# A nanobody against a Mesorhizobium ABM domain-containing protein

Target sequence: MGYNLIRYGVKDASIADNRALVAKVFEALDQTKPQYVRYLVLELETGEFVHLVGQDKDSSALTGLDAFKAFSADHAERRSGPLSRSAAKIVGNYRMLTDADEVMPA

Starting nanobody, numbered sequentially along the chain: QVQLVESGGGLVQTGDSLRLSCAASGRTFSIYNMGWFRQAPGKERELVAAINRDGSFTYYADFAKGRFTISRDNAKNMLYLRMSSLKPEDTAVYYCAATDLIWLSSAADDYEYWGQGTQVTVSS

In silico complex, binder last:
């Protein structure tokens, strides 16, 4: 699983729109349930948004969603400045998110 | 890491069609989302069209909708822009650009790799 961290500021007038567009992406993910996508979006107190994206085998399962295309179409217009991004690996995790793949003992 | 070379520019008349090509070499072309940008004298560089890595999704600037078509051929490492119904205001240097950002972007700052540009001049 390869991870990418993406961070950007959003103009004050666009924060509600950006949040709503992100929410539509997560609705679509709840419906399609792609196996090899992990995705978390944070809104910081500064008004910045942080996307943590994990993808492995199906690179179009997230970005091919109509909701994701809508999110990305005018993304640059909503930003208050440049976007930053970096490849990342997880070096630790303690109860941040529920793991749905728990295997029950026999 | 990827090198981009545009071709196909030139002098044409209002109403003409023209196809721009962008040849990619170096790293695998298919990992990049691609865009065509243009810059007229005294103006900022602006998006014309963008296309995702597998070609399944495109985005067009308003002035390009209905007149321009972006496409790619990953087997040949080629990006194209077919321009029809050309107008004098389409006169600009046209640039091919590549990004590894996972989503399509209209912001030039999101693109890491650029060609040298090809001049398109549309006379009345």
């Amino acid at each position: 699983m390869g991870y990418n961290l993406i961070r950007y500021g959003v103009k004050d007038a666009s924060i509600a729109d950006n949040r709503a567009l992100v929410a539509k992406v997560f609705e679509a993910l709840d419906q399609t349930k792609p196996q090899y996508v992990r995705y978390l979006v944070l809104e910081l107190e500064t008004g910045e948004f942080v996307h943590l994206v994990g993808q492995d085998k199906d690179s179009s399962a997230l970005t091919g969603l109509d909701a994701f295309k809508a999110f990305s179409a005018d993304h640059a217009e909503r930003r208050s400045g440049p976007l930053s991004r970096s490849a990342a690996k997880i070096v630790g995790n303690y109860r941040m998110l529920t793991d749905a793949d728990e295997v029950m003992p026999a | 890491q990827v090198q981009l070379v545009e071709s196909g520019g030139g002098l044409v008349q209002t109403g003409d069609s023209l196809r721009l090509s962008c040849a990619a070499s170096g790293r695998t072309f298919s990992i990049y989302n691609m865009g065509w940008f243009r810059q007229a004298p005294g103006k900022e560089r602006e998006l014309v069209a963008a296309i995702n890595r597998d070609g399944s999704f495109t985005y067009y600037a308003d002035f390009a909708k209905g007149r321009f078509t972006i496409s790619r051929d990953n087997a040949k490492n080629m990006l194209y822009l077919r321009m029809s119904s050309l107008k004098p205001e389409d006169t600009a240097v046209y640039y091919c650009a590549a990004t590894d950002l996972i989503w399509l972007s209209s912001a030039a700052d999101d693109y890491e790799y650029w060609g040298q540009g090809t001049q398109v001049t549309v006379s009345s």

All structures and binding effects here were computed rather than measured, and they may be mistaken.

## Around the target's Lys69 and Arg85

The first variant combined p.Asp54Tyr and p.Phe57Ala in CDR2, and predicted binding deteriorated relative to the starting design. Where Asp54 had lacked a lasting partner, tyrosine lay against the target's Ser59 and Ser60 and hydrogen-bonded to the Ser59 backbone. Ala57 still touched the target's Lys69, but losing the ring may have outweighed those gains. The starting sequence remained the working design.

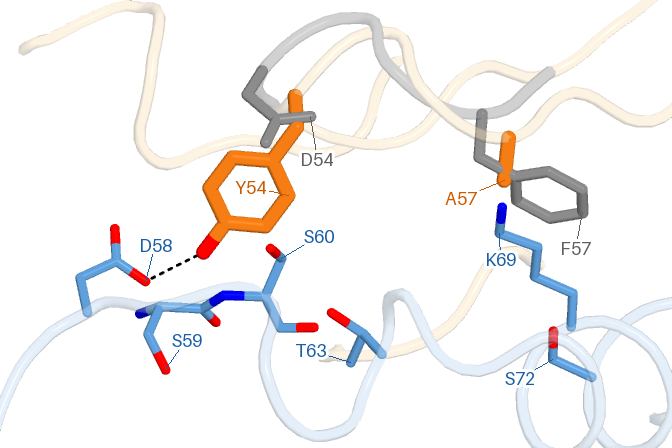
The swaps p.Asp54Tyr and p.Phe57Ala near the target's Ser59, Ser60 and Lys69, with old side chains gray, new ones orange and target residues blue. Here and below, any dashes link polar atoms that lie close in one sampled model; some don't hold up in repeat predictions, and the text doesn't count them.

With p.Ser56Asp in CDR2 and p.Asp100Glu in CDR3, the binder was predicted to grip the target better. Ser56 had only grazed the target's Lys69, whereas aspartate formed a salt bridge with it. The longer Glu100 kept the bridge to the target's Arg85 and also rested against that residue. The binder's Arg53 gained a hydrogen bond and its Thr99 lost one. Either swap could have supplied the benefit, and both entered the working design.

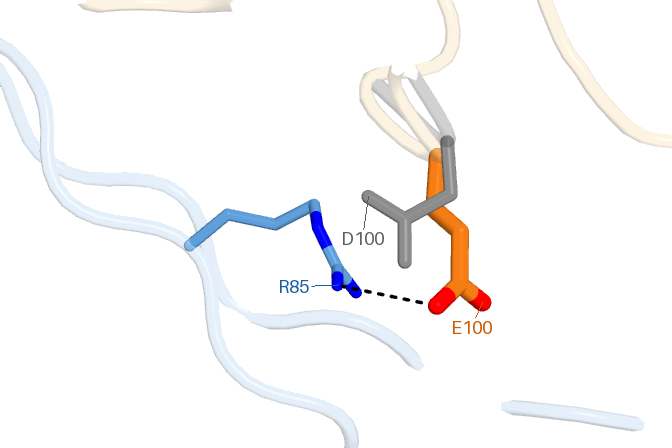
The swap p.Asp100Glu beside the target's Arg85.

A variant with p.Glu100Trp and p.Asp110Glu, both in CDR3, came out far behind the working design in predicted binding. Tryptophan spread over the target's Asn4, Arg85 and Ser86 and made a backbone hydrogen bond, but gave up the salt bridge. Glu110 retained the bridge to the target's Arg79 and reached its Leu83. The added surface may have been a poor exchange for charge and fit.

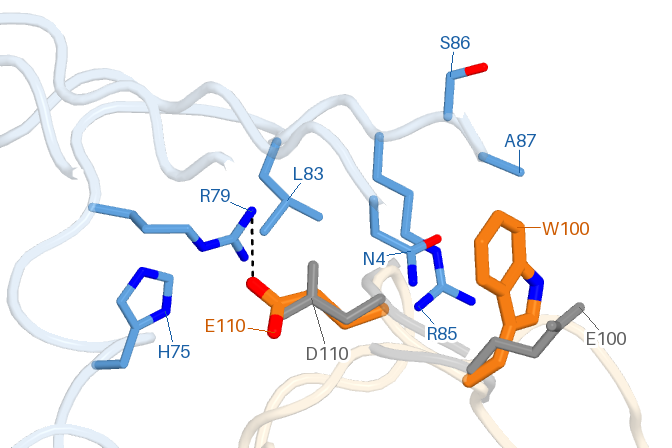
The swaps p.Glu100Trp and p.Asp110Glu near the target's Asn4, Arg79, Leu83 and Arg85.

For the binder carrying p.Phe57Tyr, modelled association was disfavored relative to the working design. Both rings lay against the target's Lys69, but the neighboring salt bridge from the binder's Asp56 disappeared. The extra hydroxyl may have disturbed the arrangement around the lysine.

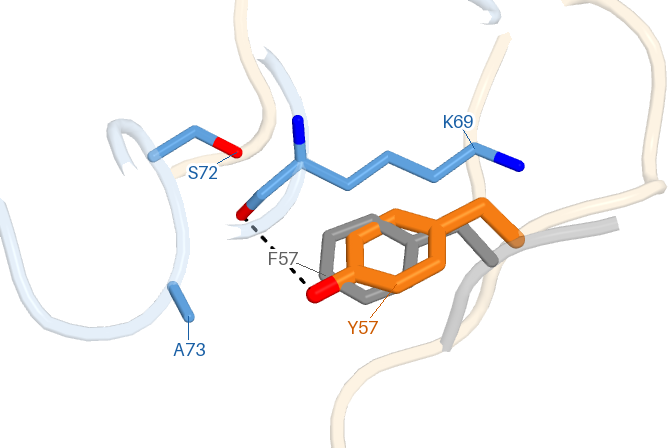
The swap p.Phe57Tyr beside the target's Lys69, Ser72 and Ala73.

## CDR3 and the flanking CDR2 contacts

Next came p.Tyr59Val in CDR2 with p.Leu101Gly in CDR3, and predicted binding deteriorated sharply. Valine lost Tyr59's faint contact with the target's Glu77. Leu101 had nestled against the target's Ile6, Leu83 and Arg85, whereas glycine merely brushed Arg85, and the binder's Glu100 lost its salt bridge. Removing the leucine seemed the likelier cause.

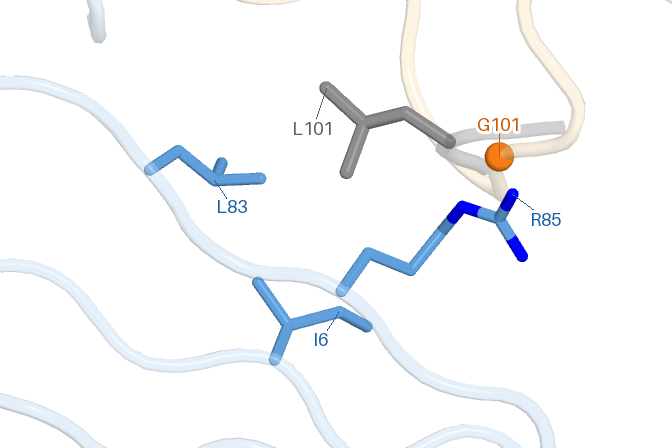
The swap p.Leu101Gly near the target's Ile6, Leu83 and Arg85.

With p.Asp110Tyr, the binder was expected to grip the target far less well. Tyrosine hydrogen-bonded to the target's His75, Arg79 and Ala76 backbone and leaned on its Leu83, but could not reproduce aspartate's salt bridge to Arg79. The binder's Asp109 took over that pairing, while its Arg53, Asp56 and Ile102 each lost a contact. The bulky ring may have shifted the whole binder.

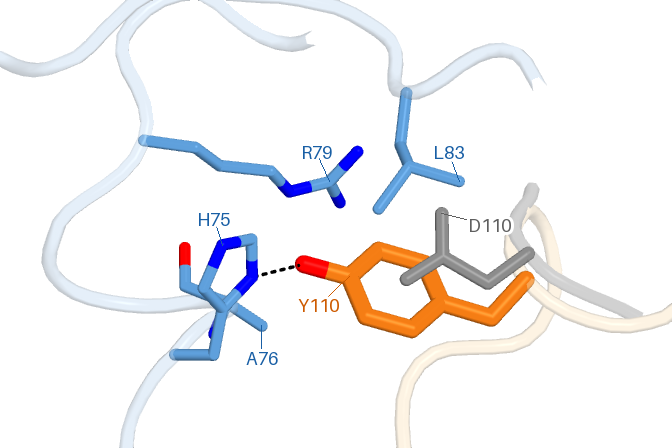
The swap p.Asp110Tyr among the target's His75, Ala76, Arg79 and Leu83.

The pairing of p.Asp54Leu and p.Asp110Leu was computed to fall far behind the working design. Asp54 had by now been skimming the target's Ser60 and Thr63, and leucine settled against the polar stretch from Asp58 to Ser60. Leu110 touched the target's Arg79 and Leu83 without any charge pairing. The binder's Asp109 again stepped in, and its Asp56 lost its salt bridge. Hydrocarbon was probably a poor match for these polar partners.

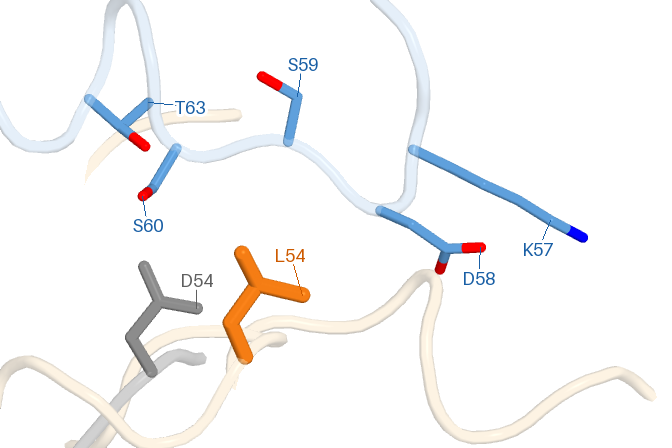
The swap p.Asp54Leu beside the target loop from Lys57 to Thr63.

For the variant carrying p.Asp54Asn and p.Phe57Tyr, predicted association was less favorable than for the working design. Asparagine kept only a glancing contact with the target's Ser60. Tyr57 stayed against the target's Lys69, and the binder's Asp56 again lost its bridge. This mirrored p.Phe57Tyr alone, suggesting that the neutral amide offered no rescue.

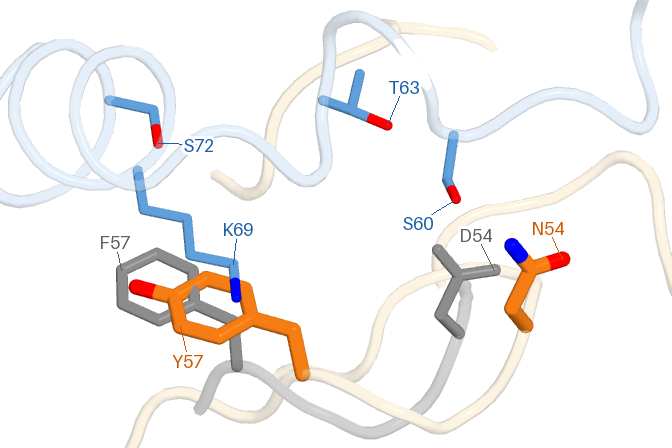
The swaps p.Asp54Asn and p.Phe57Tyr near the target's Ser60, Thr63 and Lys69.

When p.Leu101Gly was made alone, modelled binding deteriorated steeply. Contact with the target's Ile6 and Leu83 vanished, little remained with its Arg85, and the binder's Glu100 no longer rested on that arginine. This swap was therefore sufficient for a large loss, probably because glycine left a hydrophobic patch uncovered and loosened the loop.

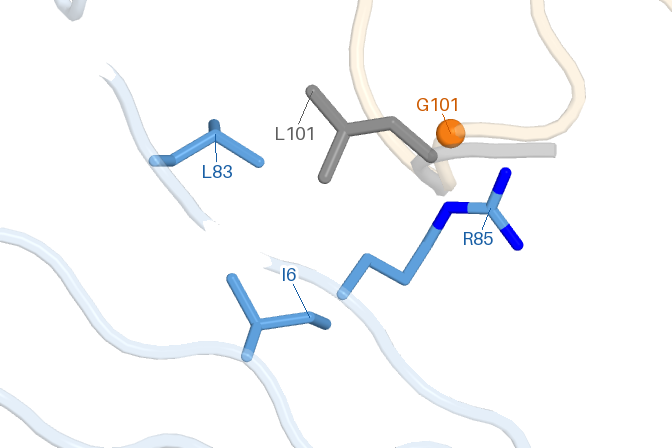
The swap p.Leu101Gly alone, with the target's Ile6, Leu83 and Arg85.

With p.Phe57Gln and p.Asp110Tyr, the predicted grip was weaker than the working design's. Glutamine preserved contact with the target's Lys69. Tyr110 again traded the salt bridge for hydrogen bonds to the target's His75 and Arg79, and the binder's Ile102 left the target's Ile6. The drop was smaller than for p.Asp110Tyr alone, possibly because the binder's Asp56 kept its bridge.

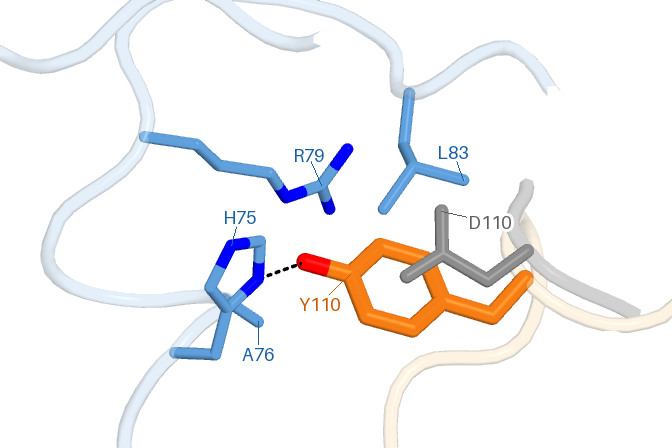
The swap p.Asp110Tyr, from the paired variant, near the target's His75, Ala76, Arg79 and Leu83.

A variant with p.Glu100Lys was predicted to trail the working design. Lysine still lay along the target's Arg85, but the salt bridge was gone. Placing one positive charge beside another was the likely cost.

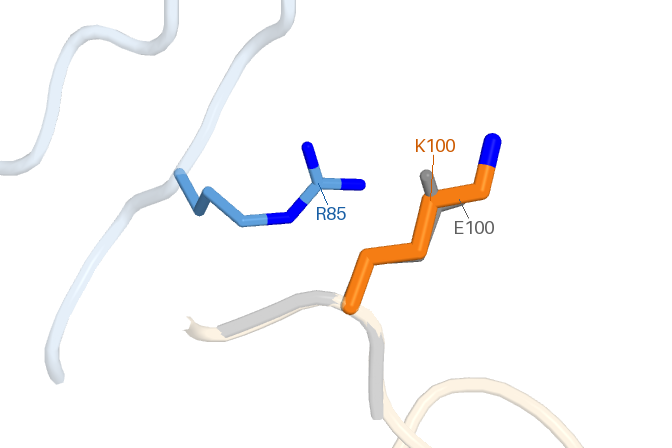
The swap p.Glu100Lys beside the target's Arg85.

## The target's Ser60 loop and Arg85 strand

For the binder carrying p.Asp54Glu in CDR2 and p.Glu112Asp in CDR3, computed association was favored over the working design. Glutamate's extra methylene apparently let it hydrogen-bond to the target's Ser60 and Thr63, which aspartate had only skimmed. The binder's Arg53 also reached Thr63, and its Phe57 met the target's Ala73. The shorter Asp112 kept the salt bridge to the target's Arg85. The gain came even though the binder's Glu100 lost that arginine and its Arg27 approached the target's like-charged Lys57. Both swaps were carried forward, their separate contributions unresolved.

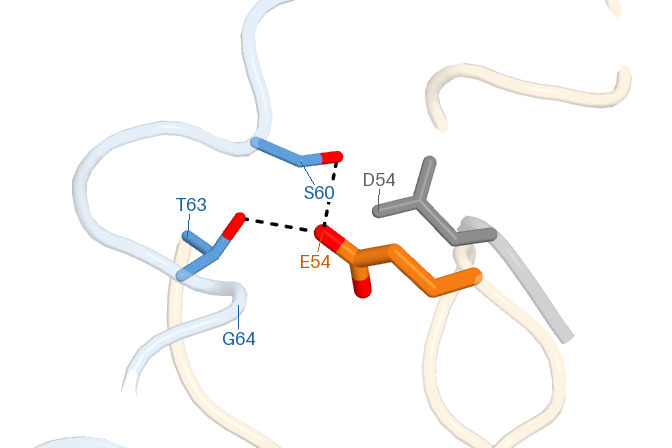
The swap p.Asp54Glu beside the target's Ser60, Thr63 and Gly64.

The next variant joined p.Asn52Gly in CDR2 with p.Asp112Ser, and predicted binding deteriorated greatly. Glycine lost Asn52's light touch on the target's Lys69, and serine abandoned the salt bridge to the target's Arg85, although the binder's Glu100 regained its own. The missing charge, a more flexible CDR2, or both could have been responsible.

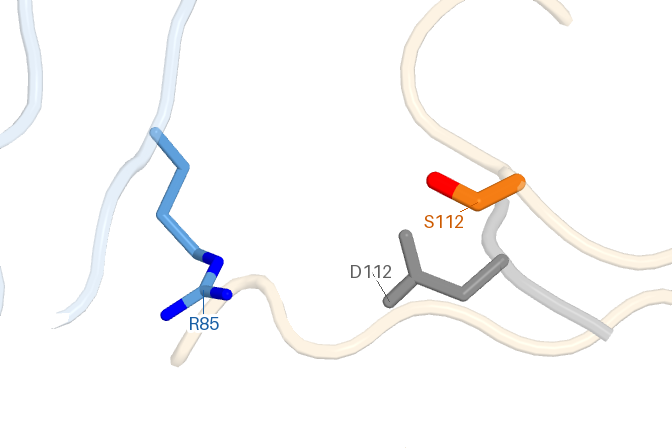
The swap p.Asp112Ser near the target's Arg85.

With p.Arg53Leu and p.Tyr59Asn, the binder was modelled as holding the target less well. Arg53 had hydrogen-bonded to the target's Thr63 and the backbone of its Lys57 and Ser59. Leucine, with no side-chain donors, made no lasting contact, and the binder's Glu54 lost its bond to the target's Ser60. Asn59 gained a bond to the target's Ala73 backbone, apparently too little to compensate.

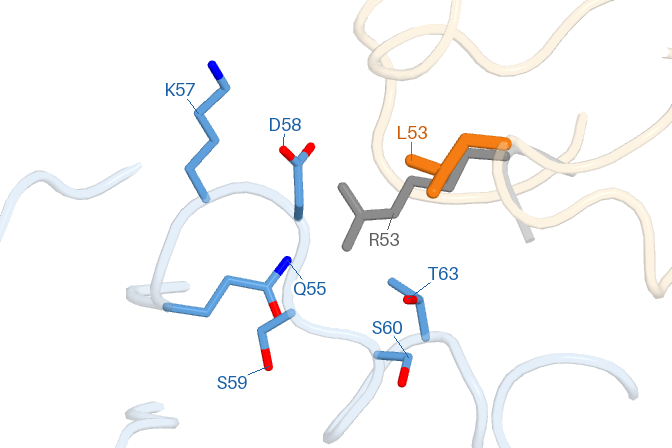
The swap p.Arg53Leu beside the target's Lys57, Ser59, Ser60 and Thr63.

## The target's Ala73 helix and neighboring surfaces

The single swap p.Tyr59Leu came out ahead of the working design in predicted binding. Tyrosine had scarcely reached the target's Glu77, whereas leucine settled onto the target's Ala73. Its nonpolar end probably suited the alanine methyl group, which the shorter valine had not engaged. Leu59 joined the working design.

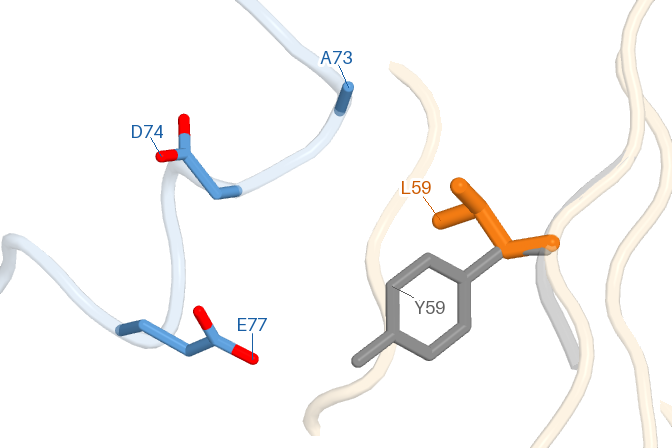
The swap p.Tyr59Leu near the target's Ala73, Asp74 and Glu77.

For the variant carrying p.Asp56His and p.Asp112Glu, predicted association was strongly disfavored relative to the working design. Histidine exchanged the salt bridge to the target's Lys69 for a hydrogen bond to its Ser60, and the binder's Arg53 lost its hydrogen bonds. Glu112 still paired with the target's Arg85, so the disruption in CDR2 seemed the likelier cause.

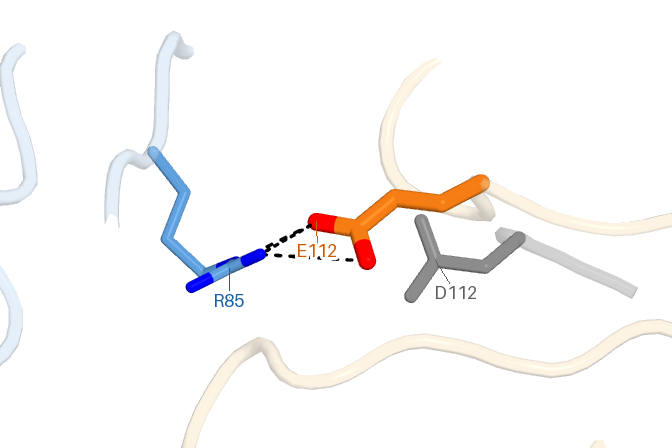
The swap p.Asp112Glu beside the target's Arg85.

With p.Arg53Thr in CDR2 and p.Ile102Ser in CDR3, predicted binding deteriorated. Threonine made none of the arginine's hydrogen bonds, and the binder's Glu54 lost the target's Ser60 and Thr63. Ile102 had fitted against the target's Ile6, Val53 and Phe68, whereas serine only brushed Thr63. Both the polar and the hydrophobic losses plausibly contributed.

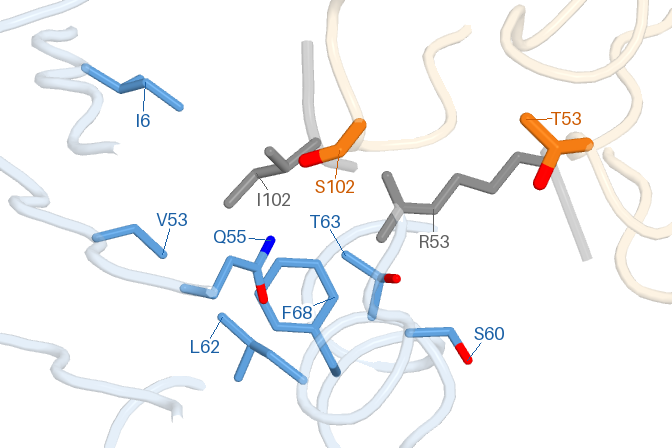
The swaps p.Arg53Thr and p.Ile102Ser near the target's Ile6, Val53, Ser60, Thr63 and Phe68.

## What the target wanted from a binder

The best design carried p.Asp54Glu, p.Ser56Asp, p.Tyr59Leu, p.Asp100Glu and p.Glu112Asp, and was predicted to bind far better than the start, with a confidently modelled interface.

Final sequence: QVQLVESGGGLVQTGDSLRLSCAASGRTFSIYNMGWFRQAPGKERELVAAINREGDFTLYADFAKGRFTISRDNAKNMLYLRMSSLKPEDTAVYYCAATELIWLSSAADDYDYWGQGTQVTVSS

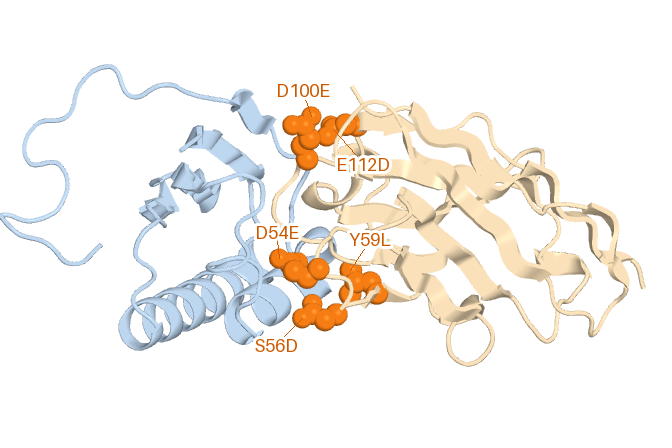
The final complex, with the target pale blue, the binder pale orange and side chains that differ from the start as orange spheres.

The predictions favored a hydrophobic CDR3 center. The binder's Leu101 and Ile102 covered the patch around the target's Ile6, while Trp103, which was never varied, contacted the target's Tyr8, His51, Phe68, Phe71 and His75, among others.

Around that center, they favored acids facing the target's basic residues: Asp56 for Lys69, Asp110 for Arg79 and Asp112 for Arg85. Glutamate was preferred to lysine at binder position 100, although its salt bridge did not persist. In CDR2, they favored long polar side chains, Arg53 and Glu54, against the target's Ser60 loop, and nonpolar Phe57 and Leu59 against its Lys69 and Ala73.

The predictions argued against stripping the side chain from Leu101, adding a hydroxyl to Phe57, or trading the interface acids for bulky, neutral or positive residues, even when the replacement touched more of the target.